Engineer: A phenylalanine is the lone aromatic residue in this largely helical site, among aliphatic side chains and glutamates. The target is a DUF5659 domain-containing protein from Eubacteriales: MDTKTTVLCGANSYTRKYYFNPAFKLLPDSVKKELQIMCVTFTESAGGQITLEFDHLGNLKFKVAADDADYLFDEIESGMLISSFQRKKRELLEEIELFYKAVILKMEL

The starting binder is an antibody Fv, numbered sequentially along each chain: VH: QVQLVQSGAEVKKPGASVKVSCKAFGYTNTIYLAHWVRQAPGQGLEWVGWIKTSTGKPNYAQKFQGRVTMTRDTSISTAYMELSRLRSDDTAVYYCARSISLFPFNDIWGQGTMVTVSS VL: DIQMTQSPSSVSASVGDRVTIACRASESVGFEFNWYQQRPGKAPQLLIYAVDLLQSGVPSRFSGSGSGTDFTLTINSLQPEDFATYYCQQGYKSPHTFGGGTKLEIK

Analyst: Every structure here is modeled, and every verdict on binding is a prediction drawn from that model, not a measurement.

Engineer: What does VH p.Thr55Tyr do? The CDR-H2 threonine only grazes target Glu91.

Analyst: Computed binding goes down, so the starting design remains the baseline. The mutant has no reliable pose, which leaves the cause unclear.

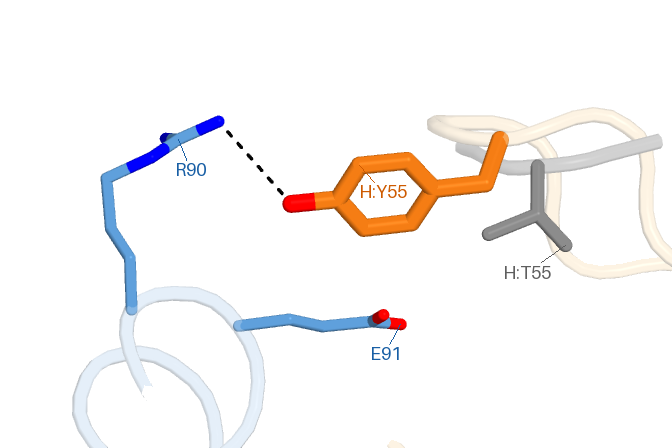
VH p.Thr55Tyr near target Arg90 and Glu91, with the old side chain gray, the new one orange and target residues blue. The close-ups each come from a single predicted structure, whose polar contacts are dashed; the text goes by what most predictions agree on, which may be fewer bonds.

Engineer: In CDR-H3, VH Arg98 hydrogen-bonds to the backbone of target Leu109. What about p.Arg98Tyr?

Analyst: It is strongly disfavored by the calculation. The mutant cannot be placed with confidence, so loss of that bond is only a possible explanation.

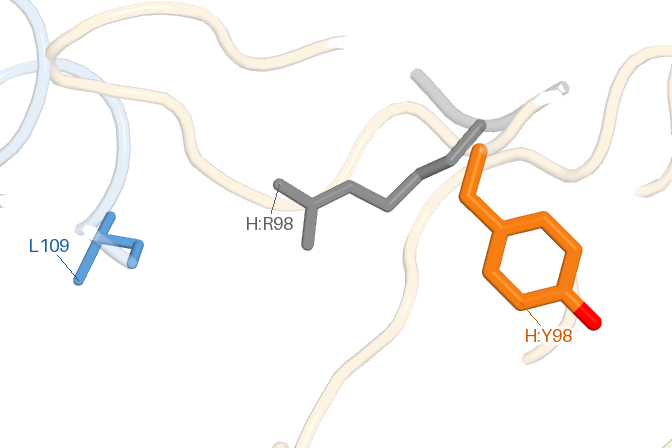
VH p.Arg98Tyr laid onto the earlier design's pose, beside target Leu109.

Engineer: VL Glu32, in CDR-L1, has no stable contact with the target. How does p.Glu32Tyr fare?

Analyst: Predicted affinity is much higher, and this mutant becomes the baseline. The tyrosine hydrogen-bonds to the backbone of target Leu26. Elsewhere, VH Ile31 and Tyr32 gain packing against target Leu98, and VL Tyr49 bonds to the backbone of target Ala102. Tyrosine offers more reach than glutamate and a hydrogen-bond donor, which may help seat both chains.

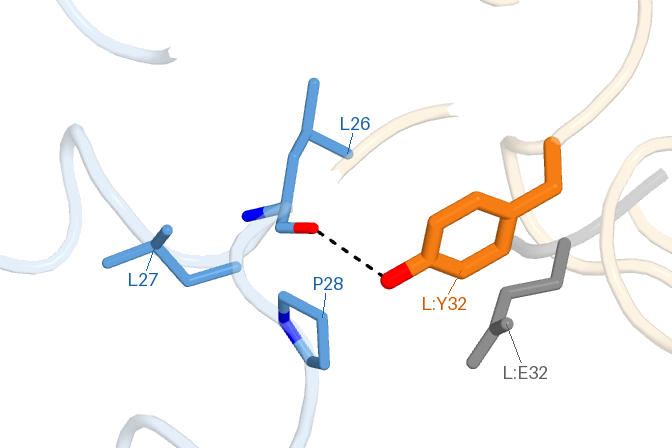
VL p.Glu32Tyr with target Leu26, Leu27 and Pro28.

Engineer: VH Phe105, in CDR-H3, rests against target Ala102. What happens with p.Phe105Ser?

Analyst: The mutation is predicted to be harmful. Serine makes no lasting contact, VH Phe103 leaves target Leu26, and the VL Tyr49 bond disappears. Serine is probably too small to fill the space over the alanine.

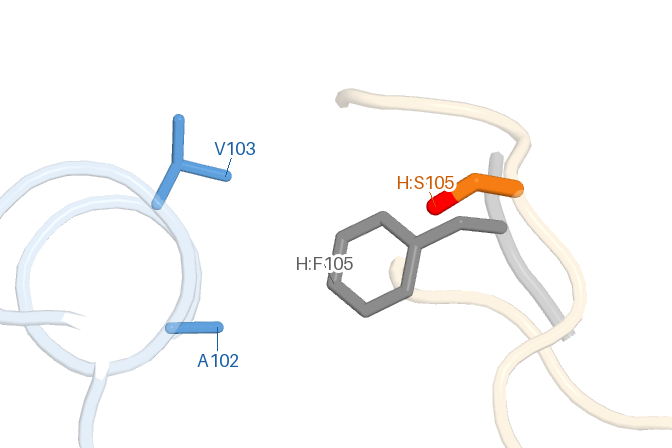
VH p.Phe105Ser with target Ala102 and Val103.

Engineer: In the same loop, VH Leu102 nestles among target Pro28, Val31, Glu95, Ile96 and Phe99. And p.Leu102Ile?

Analyst: Predicted affinity is lower. Isoleucine loses Pro28 and Phe99 while keeping the rest. It branches closer to the backbone, which likely fits this mostly hydrophobic pocket less well.

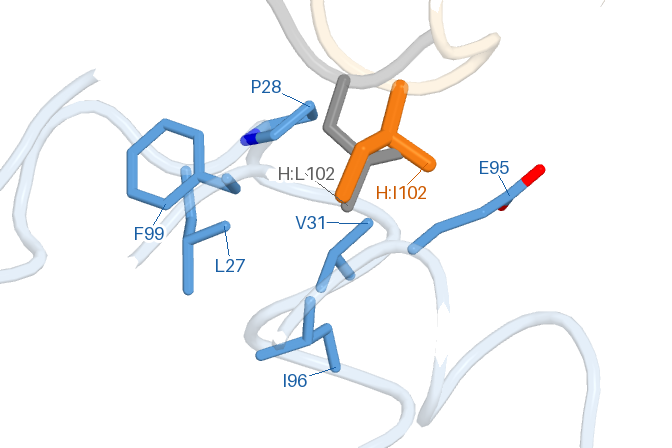
VH p.Leu102Ile among target Pro28, Val31, Glu95, Ile96 and Phe99.

Engineer: VH Ser54, in CDR-H2, hydrogen-bonds to target Glu91. What comes of p.Ser54Arg?

Analyst: Computed binding goes down. Despite its positive charge, arginine finds no steady partner. Contacts rearrange around target Leu109, and VH Tyr32 and Ile100 lose target Leu98. The position seems to suit a short hydrogen-bond donor.

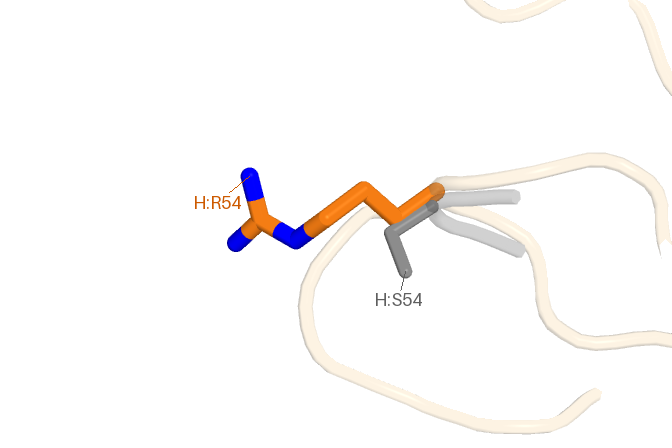
VH p.Ser54Arg, with the old binder laid onto the new pose and no target residue close enough to draw.

Engineer: VL Phe31, in CDR-L1, lies against target Leu26. What about p.Phe31Tyr?

Analyst: It is favored by the calculation and joins VL Tyr32 in the baseline. The ring still lies against Leu26, so the contacts do not explain the gain.

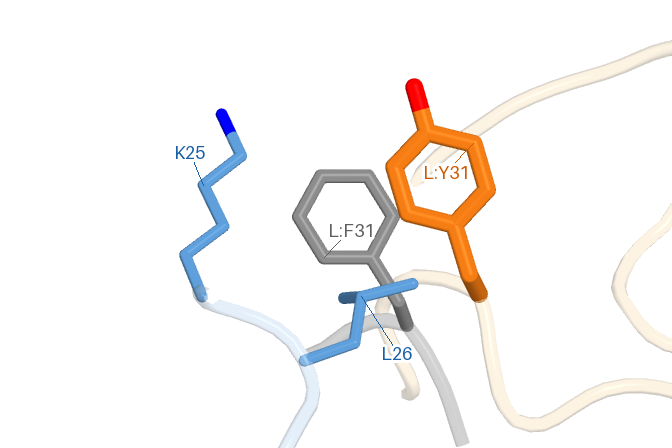
VL p.Phe31Tyr with target Lys25 and Leu26.

Engineer: VH Asp107, in CDR-H3, just brushes target Leu109. How does p.Asp107Trp compare?

Analyst: Predicted affinity is lower. Tryptophan does pack against Leu109, but VH Tyr32 loses target Leu98, and both VH Phe105 and VL Tyr49 lose target Ala102. Making room for the large ring apparently costs more than it returns.

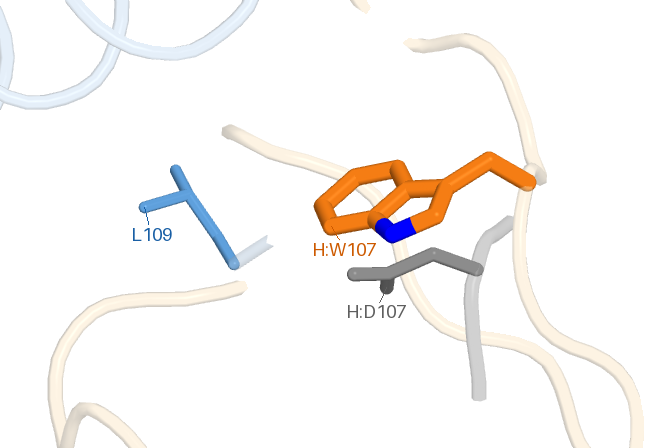
VH p.Asp107Trp beside target Leu109.

Engineer: Also in CDR-H3, VH Ile100 packs against target Leu98. What does p.Ile100Leu give?

Analyst: The calculation disfavors it. Leucine only skims target Leu98, Phe99, Ala102 and Val103. Contacts appear elsewhere, including VL Tyr31 with target Lys25, but VH Leu102 loses target Phe99 and VH Phe103 loses target Val103. Isoleucine's shape may brace the loop against the helix.

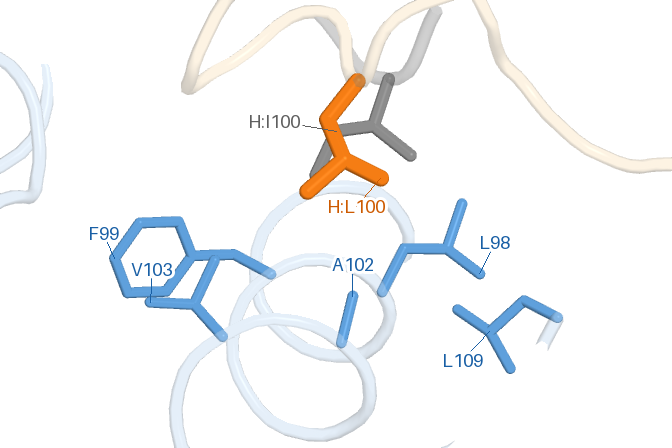
VH p.Ile100Leu with target Leu98, Phe99, Ala102 and Val103.

Engineer: VH Ile31, in CDR-H1, touches target Glu94 and Leu98. And p.Ile31Tyr?

Analyst: That is predicted to be harmful. Tyrosine makes only glancing contact with Leu98. Despite some new packing elsewhere, VH Phe105 and VL Tyr49 lose target Ala102, and VL Leu53 loses target Lys106. A compact aliphatic side chain probably sits better here.

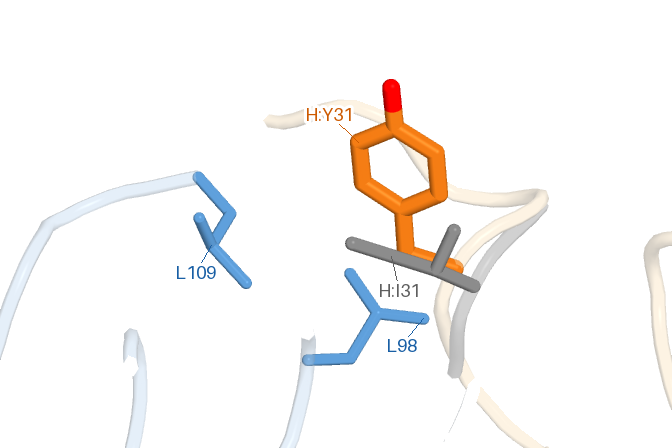
VH p.Ile31Tyr near target Leu98 and Leu109, with the old binder laid onto the new pose.

Engineer: Back at VH Phe105, over target Ala102, what does p.Phe105Trp do?

Analyst: Computed binding goes down sharply. Tryptophan contacts target Val103 instead, while VL Tyr49, Leu53 and Ser56 lose their packing or hydrogen bonds with target Ala102, Lys106 and Glu108. The bulkier ring may wedge VL away from the target.

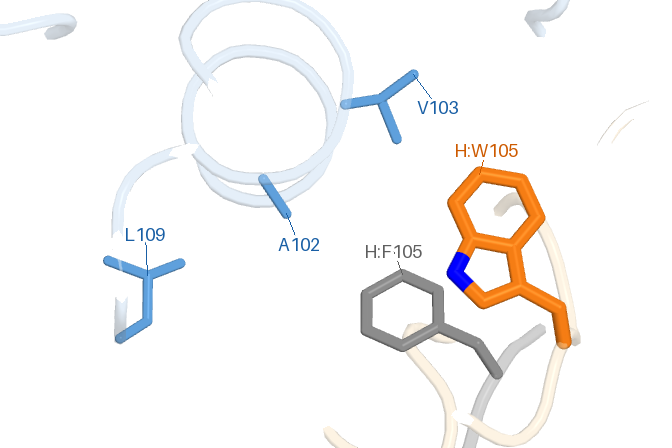
VH p.Phe105Trp with target Ala102, Val103 and Leu109.

Engineer: And VH p.Ser54Ala, at the serine that bonds to target Glu91?

Analyst: Predicted affinity is much lower. Alanine has no stable contact, and the pose shifts. VH Ile100 gains target Phe99 and Ala102, but VH Tyr32, VH Phe105 and VL Tyr49 lose their partners. Both replacements at this position give up the Glu91 bond, suggesting that the hydroxyl helps anchor the binder.

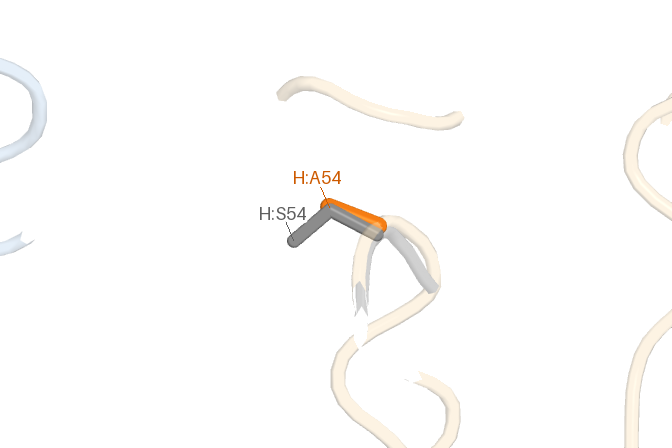
VH p.Ser54Ala, with the old binder laid onto the new pose and no target residue within drawing distance.

Engineer: VH Tyr32, in CDR-H1, leans on target Leu98. What about p.Tyr32Phe?

Analyst: It is predicted to be harmless, with no clear gain, so the baseline keeps tyrosine. Phenylalanine makes the same contact, which implies that the ring does the work.

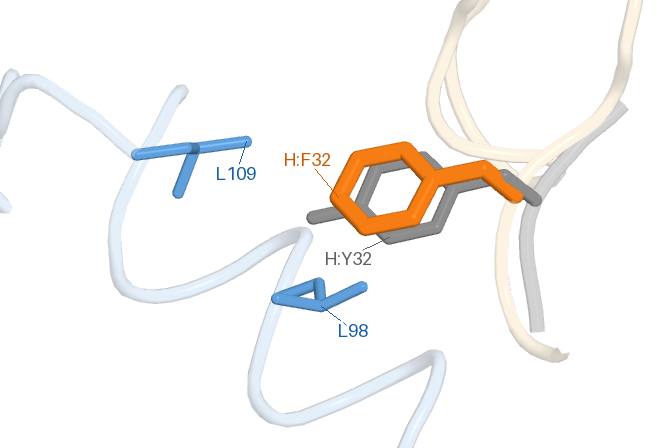
VH p.Tyr32Phe with target Leu98 and Leu109.

Engineer: How does VH p.Phe105Tyr fare, at the ring covering target Ala102?

Analyst: Computed binding is about unchanged, and phenylalanine stays. Tyrosine also covers Ala102, so there seems to be room for a hydroxyl but little use for it.

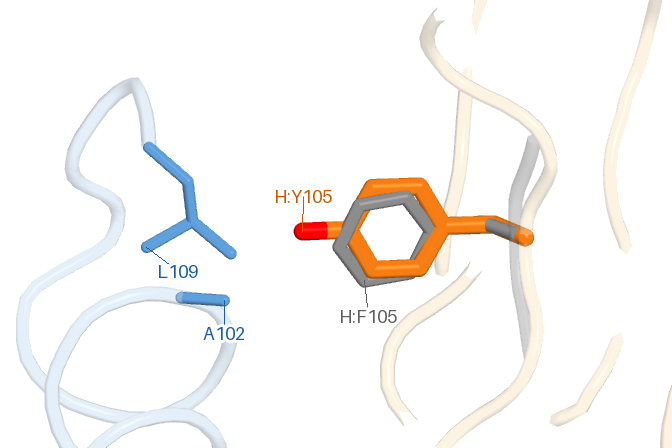
VH p.Phe105Tyr with target Ala102 and Leu109.

Engineer: And VH p.Phe105Glu, at that same contact with target Ala102?

Analyst: It is predicted to be very harmful. Glutamate holds no steady contact, although VH Ile100 gains target Phe99. Removing the ring and placing a charge by a nonpolar patch probably both carry a cost.

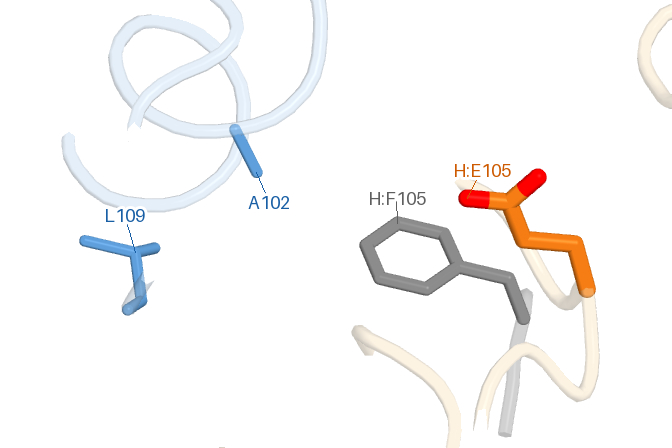
VH p.Phe105Glu with target Ala102 and Leu109.

Engineer: Which design comes out best overall?

Analyst: The one carrying VL p.Glu32Tyr and VL p.Phe31Tyr, with VH unchanged. Its predicted affinity is much higher than the starting design's, and its interface is modeled with confidence: VH: QVQLVQSGAEVKKPGASVKVSCKAFGYTNTIYLAHWVRQAPGQGLEWVGWIKTSTGKPNYAQKFQGRVTMTRDTSISTAYMELSRLRSDDTAVYYCARSISLFPFNDIWGQGTMVTVSS VL: DIQMTQSPSSVSASVGDRVTIACRASESVGYYFNWYQQRPGKAPQLLIYAVDLLQSGVPSRFSGSGSGTDFTLTINSLQPEDFATYYCQQGYKSPHTFGGGTKLEIK

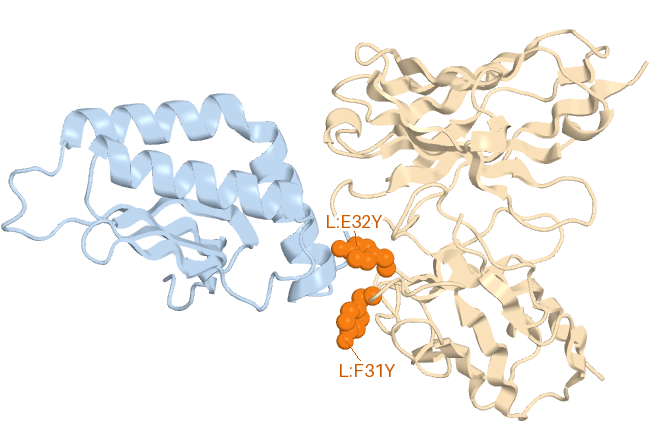
The final complex, with the target pale blue, the binder pale orange and side chains that differ from the start as orange spheres.

Engineer: So what does this target want from a binder?

Analyst: The predictions favor a closely fitted hydrophobic CDR-H3. That means isoleucine at VH 100 against target Leu98, leucine at VH 102 and phenylalanine at VH 103 around target Phe99, and phenylalanine or tyrosine at VH 105 over target Ala102. Compact VH Ile31 and an aromatic ring at VH 32 add to the cover on target Leu98.

On the acidic side, they favor VH Ser54 bonding to target Glu91. VH Lys52 forms salt bridges with target Glu91 and Glu95, though it is untested by mutation, as is VH Phe103. At the target's Leu26 loop, they favor tyrosines at VL 31 and 32, the first packing and the second bonding to the backbone.

They disfavor large aromatics at VH 31, 55, 98 and 107, swaps between leucine and isoleucine in CDR-H3, loss of the VH Ser54 hydroxyl, and a small, acidic or oversized side chain at VH 105.